Substitutions in a nanobody against a Bacteroidota alpha/beta hydrolase

A tryptophan, set between a glutamate and a glutamine in a surface loop, marked the site studied on this alpha/beta hydrolase family protein from Bacteroidota. Around it lay a glycine-rich loop, other aromatic side chains and several acidic residues. The binder was a 125-residue nanobody (VHH). Nothing was measured at the bench: all structures and effects on binding came from a model.

Target sequence, possibly one domain of the protein: MQVIFIQGAGEGAYEWDQPLVQSLQQQLQAGISFHYPPMPQEEAPGYQLWKTAILQELEAGEAPLVLIGHSLGGSVLLKLLSEEKVQKKIRALFLVSVPFWGEAEWQSPEFMLKDDFAKRLPAIDPVFIYHAEDDEVVDFAHHQRYAASLPRAVVRTFRQGGHEMVAAAKTLSDDINQLR

Starting nanobody: QVQLVESGGGSVQAGGSLRLSCAASGRTNYLFAYAWFRQAPGKERENVAVISTFDGSTYYAESVKGRFTISRDNAKNTVYLQMNSLKPEDTAVYYCAARYGTNIFKLRPSDYLYWGQGTQVTVSS

Structure prediction before any mutation:
């Protein structure tokens, strides 16, 4: 089982996600491999550029795959899984502090999901939705939009954790370790 | 933890041009919407222009369309306001502001989390 973590966007985002990545790596059980690839042009991301990079990582990955998307990384994972054919088995999907594009604060047609995206997703069980109440970057209400679209998803909410969600590393590792 | 510093203000005769700069520093990696606001004496602070540094989309207040251009240099983490065909009515303190997210239609001062100190623009007739 291999975990692949997809970063958020913005100048320095790969490094800003390192504390969560490192804490996760320290807590995953032996026999679970972990891969944290850098995304191209993180400061000015494009959907097609990130999709291409991620599809290459999925093809090189050792199935079954556990996918974690933080922030924009989660948006891109959801969109590509709903629109592309991925042959690798996806054991689980974790959406961490993910903006729902088209909501008032987050406007970009390039990253918007189709209205029926949930019907287009491959069978992935479980899907997790992680969000902190004190997230100042992506409003907490965004997790409700995902939960409405993915009613069988497991929702994990935190009183504190901010956008980066470093404090959630233990819960995240526990959920991953139980997939074995 | 975020600092915005405006520069480029000054005095100019009507019809002239000025270029304002807003340099952002600190933990800016999720601040994708940048705006210029202005405040004339005795008036409320009003939106002039907004840019998304995420995708380059822009918004302009009707009073400045065709005269002002907002732009970005992501490598320098800097947003610019090119002001052409300046009018005495453009006299104000100009402020740079930033917020999380990419929405360029957030036009109220209360929509913005971080603010610069302001730079004076004076247009003489």
């Amino acid at each position: 089982m291999q975990v692949i973590f997809i970063q958020g966007a913005g100048e320095g985002a790969y490094e800003w996600d390192q504390p969560l990545v490192q804490s996760l790596q320290q807590q995953l059980q032996a026999g679970i491999s972990f891969h944290y690839p850098p995304m191209p042009q993180e400061e000015a991301p494009g959907y097609q550029l990130w999709k291409t990079a991620i599809l290459q990582e999925l093809e090189a990955g050792e199935a079954p795959l556990v996918l974690i998307g933080h922030s924009l990384g989660g948006s891109v994972l959801l969109k590509l899984l709903s629109e592309e054919k991925v042959q690798k088995k996806i054991r689980a999907l974790f959406l961490v502090s993910v903006p729902f594009w088209g909501e008032a604060e987050w406007q970009s047609p390039e990253f918007m999901l189709k209205d029926d995206f949930a019907k287009r997703l491959p069978a992935i069980d479980p899907v997790f939705i992680y969000h902190a109440e004190d997230d100042e970057v992506v409003d907490f209400a965004h997790h409700q939009r995902y939960a409405a679209s993915l009613p069988r998803a497991v929702v994990r909410t935190f009183r504190q954790g901010g956008h980066e969600m470093v404090a959630a590393a233990k819960t995240l590792s526990d959920d991953i370790n139980q997939l074995r | 933890q975020v600092q915005l510093v405006e520069s480029g203000g000054g005095s100019v005769q009507a019809g002239g041009s000025l270029r304002l700069s807003c340099a952002a520093s600190g933990r800016t990696n999720y601040l994708f919407a940048y705006a210029w606001f202005r405040q004339a004496p005795g008036k409320e602070r009003e939106n002039v222009a907004v840019i998304s540094t995420f995708d380059g989309s822009t918004y302009y207040a009707e009073s400045v369309k065709g005269r002002f251009t907002i732009s970005r240099d992501n490598a320098k983490n800097t947003v610019y306001l090119q002001m052409n065909s300046l009018k005495p009515e453009d006299t104000a303190v100009y402020y740079c502001a930033a917020r999380y997210g990419t929405n360029i239609f957030k036009l109220r001062p209360s929509d913005y989390l971080y603010w610069g100190q302001g730079t004076q623009v004076t247009v003489s007739s």

Residues are numbered sequentially along each chain, without an antibody numbering scheme. Substitutions always refer to the binder, and target residues are identified as such. Each variant was made from the running best and compared with it.

1. D55K/G101L was predicted to impair binding severely. D55 in CDR2 had grazed target Q107 and S108, and G101 in CDR3 had lain lightly against target E105 and W106. The variant could not be placed reliably on the target. Leucine may have crowded a spot that suited glycine, or the charge reversal may have been unfavorable, but the two effects could not be separated.

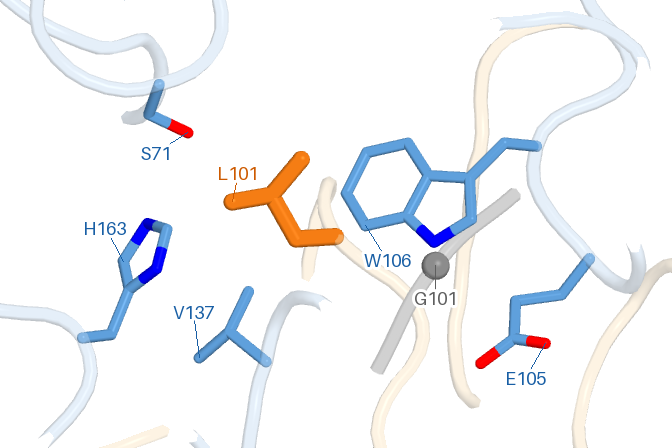
G101L near target E105, W106, V137 and H163, with the old side chain in gray, the new one in orange and target residues in blue. In every panel, a dashed line is a polar contact in that particular model; only those that persist from model to model count as bonds in the text.

2. R27Y/G101N was predicted to be very damaging. R27 in CDR1 had rested against target W16 and formed a salt bridge with target E164, which tyrosine lacks the charge to maintain. Asparagine added a side chain at 101, close to the target loop bearing W106. No dependable complex emerged, and either substitution could have been responsible.

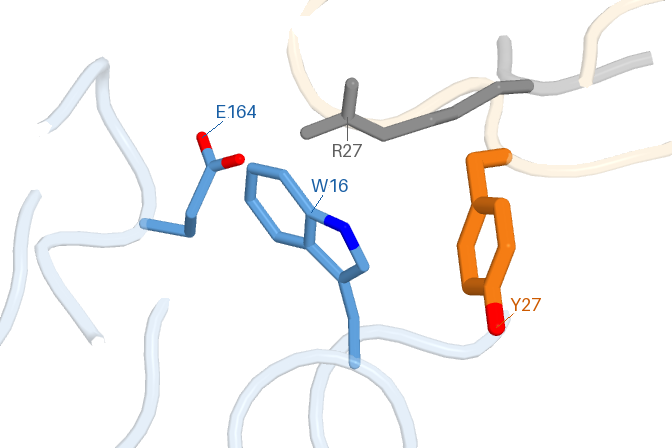
R27Y beside target W16 and E164.

3. With F32D, the modelled interface deteriorated sharply. The CDR1 phenylalanine had fitted against target A9, G10 and W106, and without it the binding mode became uncertain. Aspartate probably failed because it replaced a broad nonpolar ring with a short, charged group that is costly to shield from water.

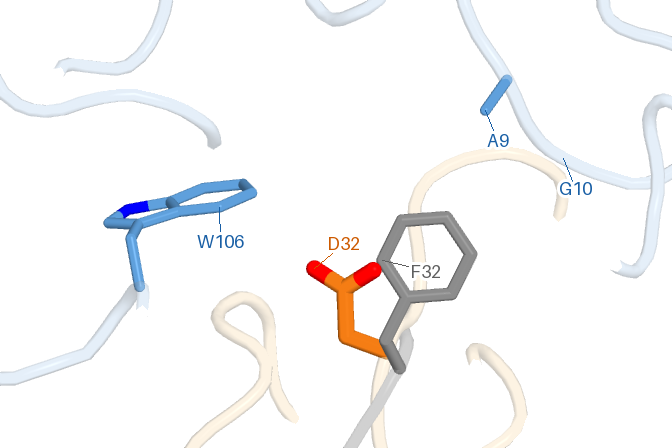
F32D beside target A9, G10 and W106.

4. R27Y/F54D gave a large predicted loss. F54 in CDR2 had occupied a hydrophobic patch formed by target P45, L72, W101 and F111, and the variant had no credible bound arrangement. A carboxylate is a poor chemical match for that patch. However, the R27 salt bridge was removed too, so the loss could not be assigned to position 54 alone.

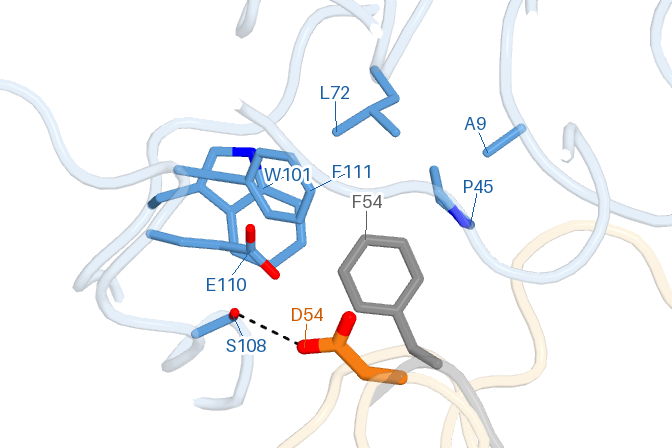
F54D among target P45, L72, W101 and F111.

5. N29V was predicted to be tolerated, with no clear change in binding. In CDR1, asparagine had contacted target G10 and W16, whereas valine lay against target A13 and W16. A small nonpolar side chain appeared to fit this helical surface, but the exchange of contacts brought no evident advantage and the running best stayed as it was.

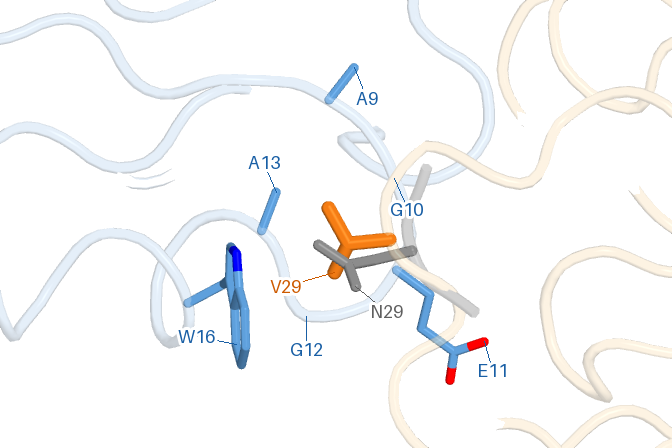
N29V near target G10, A13 and W16.

6. R99A left predicted binding essentially unchanged. The CDR3 arginine had only brushed target E105, and alanine made no lasting contact. The long cationic side chain apparently contributed little in this background, despite its acidic neighbor. The substitution was not kept.

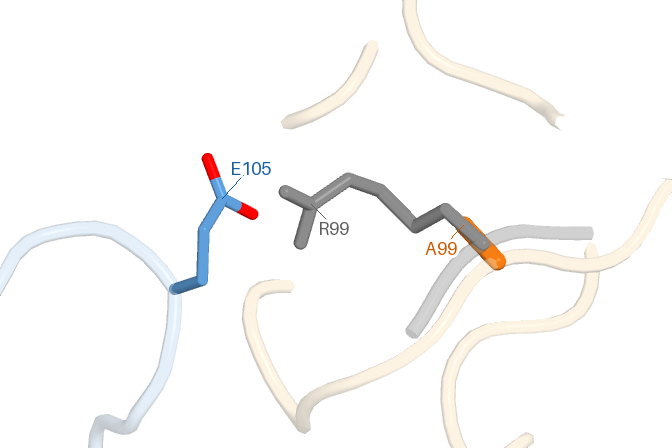
R99A near target E105.

7. Y100F was neutral in the prediction. Phenylalanine at this CDR3 position lay against target E136 and V137, just as tyrosine had. The ring therefore seemed sufficient for the contact, with the hydroxyl dispensable at this stage. Y100 remained in the running best.

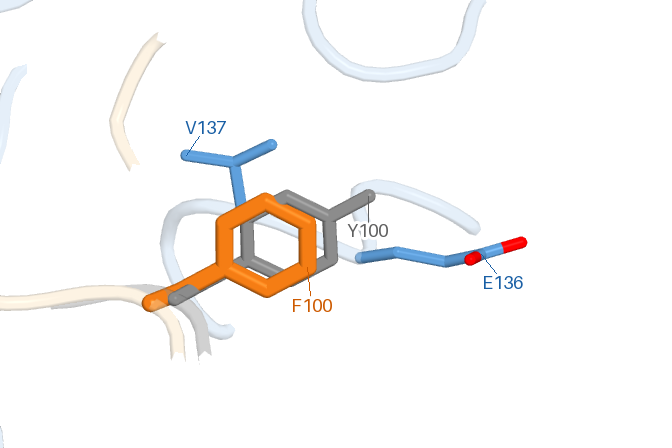
Y100F beside target E136 and V137.

8. With N29S, the modelled interface neither improved nor deteriorated. Serine kept the contact with target W16, gave up the one with target G10 and hydrogen-bonded to the backbone of target E11. An interface hydrogen bond replaces bonds to water, which may explain why this one yielded no net gain. Serine was not adopted.

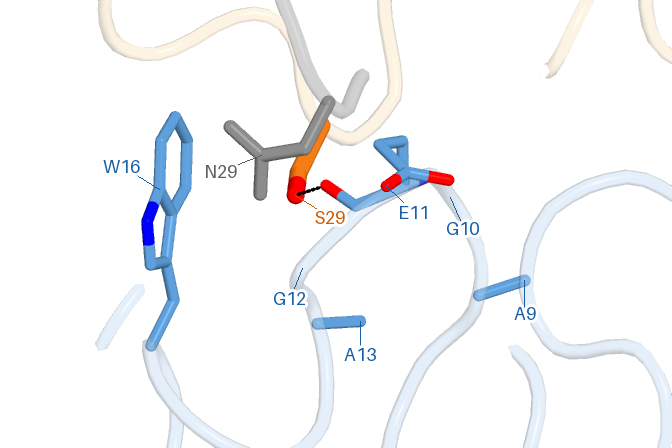
N29S near target G10, E11 and W16.

9. T28V/K106R was predicted to improve binding. Position 28 in CDR1 had no persistent target contact as either threonine or valine. In CDR3, K106 had also been unengaged, but arginine formed a salt bridge with target E105, plausibly helped by its broad guanidinium group. That was the visible difference, although an indirect effect of V28 on its loop could not be excluded. Both substitutions entered the running best.

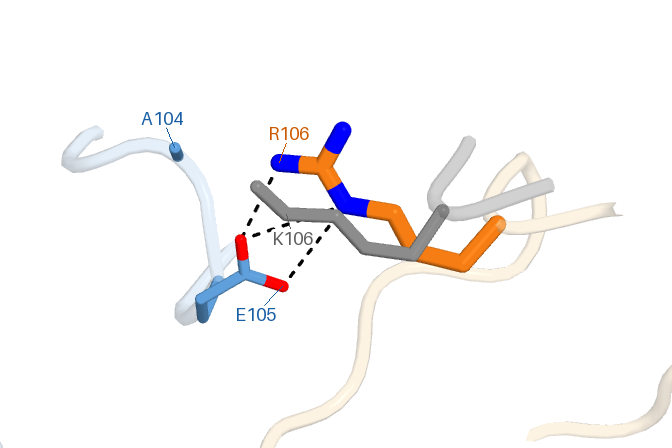
K106R near target A104 and E105.

10. Y100N was predicted to bind far more weakly. The tyrosine had covered target E136 and V137, and with asparagine the model found no convincing placement for the nanobody. Since phenylalanine had been tolerated, the likely cause was loss of the ring, whose surface a small amide could not replace.

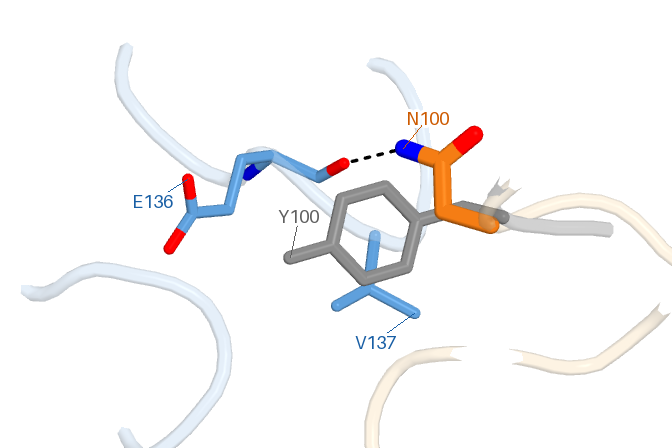
Y100N beside target E136 and V137.

11. N29V, now made alongside V28 and R106, gave a predicted gain. Asparagine in this background had contacted only target W16, while valine reached target G10, A13 and W16. Binder T102 also came to rest against target W106. The same substitution had been neutral in variant 5, so its value seemed to depend on context, perhaps because valine now added contacts where it had earlier traded them. V29 was carried forward.

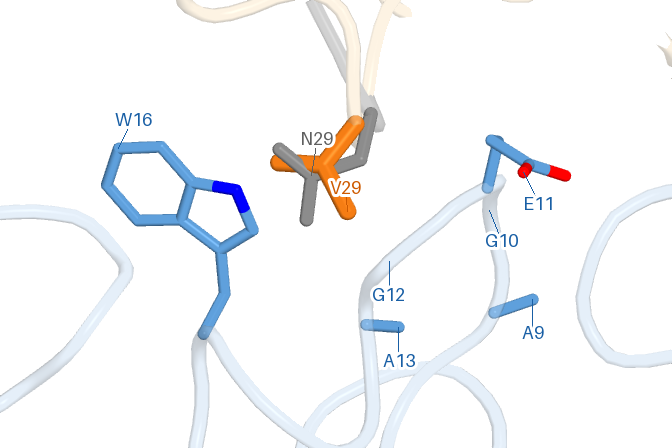
N29V among target G10, A13 and W16.

12. R106L was predicted to be tolerated, leaving binding about level. The salt bridge with target E105 gave way to a glancing leucine contact, and binder Y100 lost a hydrogen bond to target E136. Neither interaction appeared essential, which cautioned against crediting the gain in variant 9 to the salt bridge alone. The running best retained R106.

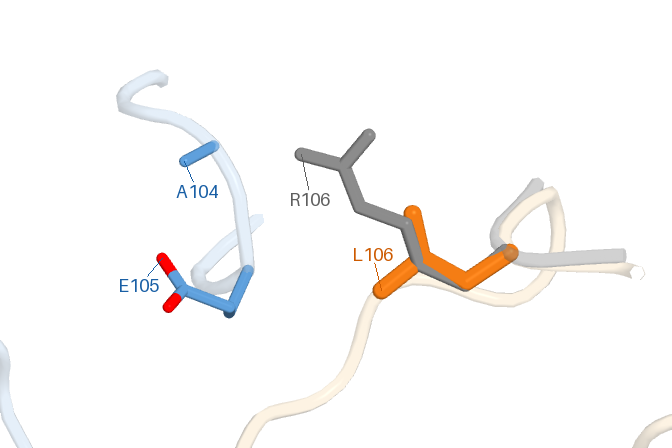
R106L near target A104 and E105.

13. F32V/R106T produced a steep predicted loss. It removed both the ring against target A9, G10 and W106 and the arginine paired with target E105, and no trustworthy complex was obtained. Given the results of F32D and R106L, position 32 was the stronger suspect: valine is nonpolar but probably too small to fill the space. A contribution from threonine remained possible.

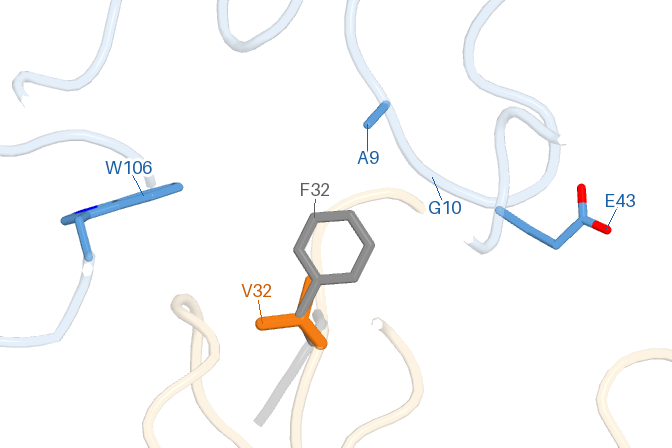
F32V near target A9, G10 and W106.

14. F32Y was predicted to impair binding greatly. Tyrosine still met target W106, but a hydrogen bond to the backbone of target A9 replaced the packing against target A9 and G10. Binder T102 gained a hydrogen bond to the backbone of target E105 while losing its contact with target W106. The added hydroxyl seemed to disturb a close nonpolar fit, for which the new polar contacts did not compensate. F32 was retained.

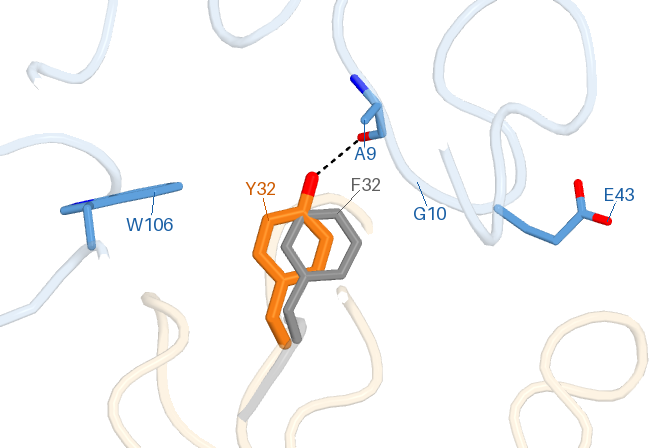
F32Y beside target A9, G10 and W106.

15. With R27Q, the modelled interface deteriorated. Arginine in the running best had lain against target W16 and formed salt bridges with target E136 and E164, whereas glutamine only skimmed the tryptophan. Binder Y100 also lost its hydrogen bond to target E136. Binder Y30 gained contact with target W106 and hydrogen bonds to target S71 and the backbone of target A9, but these did not offset the loss. This acidic corner appeared to favor a long, positively charged side chain, and R27 stayed.

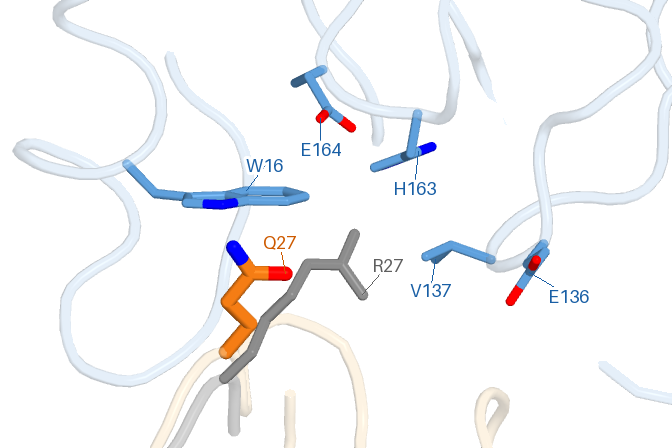
R27Q near target W16, E136 and E164.

16. Y30W was predicted to be advantageous. The CDR1 tyrosine had contacted target V137 and H163; tryptophan kept these and extended to target W16 and E164. Its larger indole ring probably filled this part of the site more completely, outweighing a contact lost between binder F54 and target S108. W30 joined the running best.

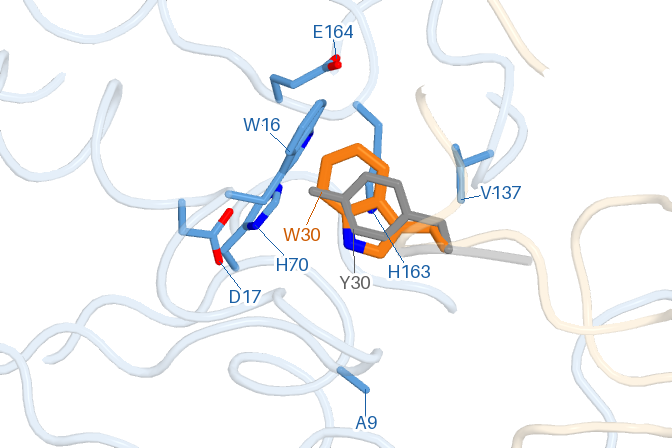
Y30W among target W16, V137, H163 and E164.

17. L113D made no appreciable difference to predicted binding. Neither leucine nor aspartate at this CDR3 position engaged the target in a sustained way. Even a switch from hydrophobic to charged was accommodated, presumably because it lay away from the interface. It was not carried forward.

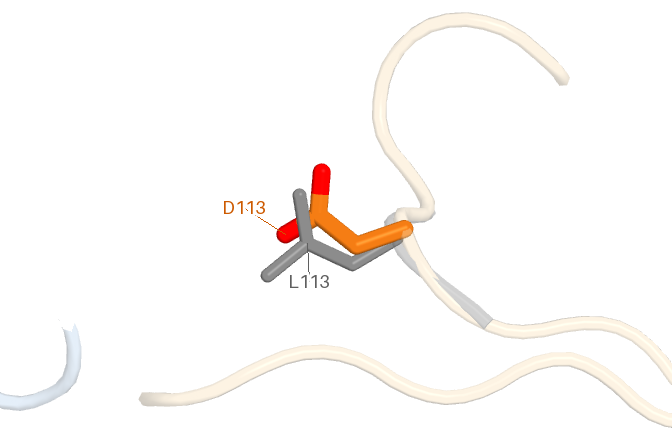
L113D, with no target residue close enough to be drawn.

18. A33L was predicted to bind more tightly. Neither side chain at this CDR1 position made a stable target contact, so direct interactions did not explain the gain. Elsewhere, binder F54 regained its contact with target S108 and binder R106 packed against target E105. Leucine, next to F32, may have supported the binding loops from within the nanobody. It was kept.

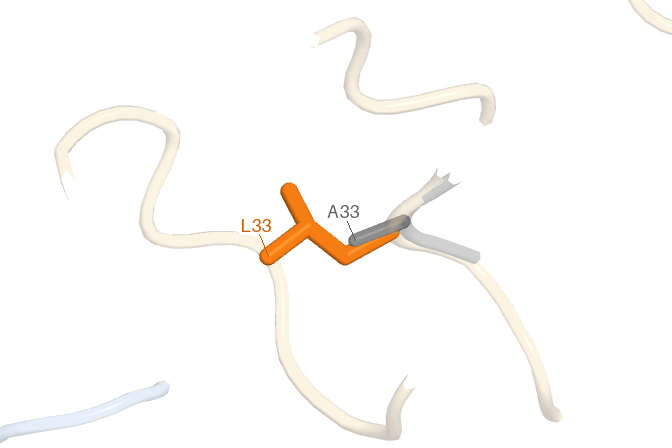
A33L, with no target residue close enough to be drawn.

The best design overall was variant 18, which carried T28V/N29V/Y30W/A33L/K106R. It was predicted to bind much more tightly than the starting nanobody, with a confidently modelled interface.

Final nanobody: QVQLVESGGGSVQAGGSLRLSCAASGRVVWLFLYAWFRQAPGKERENVAVISTFDGSTYYAESVKGRFTISRDNAKNTVYLQMNSLKPEDTAVYYCAARYGTNIFRLRPSDYLYWGQGTQVTVSS

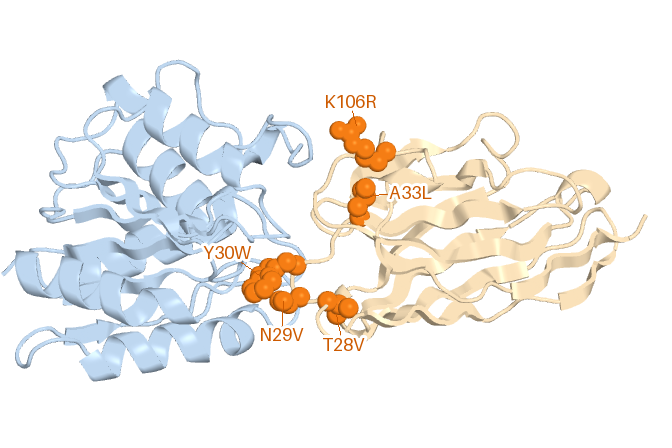
The final complex, with the target in pale blue, the binder in pale orange and the side chains that differ from the start as orange spheres.

For this target, the predictions favored aromatic packing bordered by positive charge. Position 32 called for phenylalanine against target A9, G10 and W106. Position 100 needed a ring over target E136 and V137, with tyrosine or phenylalanine serving. Tryptophan was preferred at 30, where it lay against target H70, V137, H163 and E164 in the final model. Valine suited 29, beside target G10, A13 and W16, although its benefit depended on the background. Arginine at 27 matched target W16, E136 and E164.

Other features were less firmly established. F54 filled the hydrophobic patch around target L72 and W101 but was never changed alone. T102 and N103, never substituted, hydrogen-bonded to the backbone of the target loop from A104 to Q107. R99 and R106 both paired with target E105 in the final model, yet each had been replaceable earlier. L33 helped without contacting the target, and V28 was not tested separately.

The predictions argued against a charge or even an added hydroxyl at 32, a small polar residue at 100 and loss of the arginine at 27. On the weaker evidence of paired substitutions, they also discouraged valine at 32, aspartate at 54, lysine at 55 and larger residues in place of G101.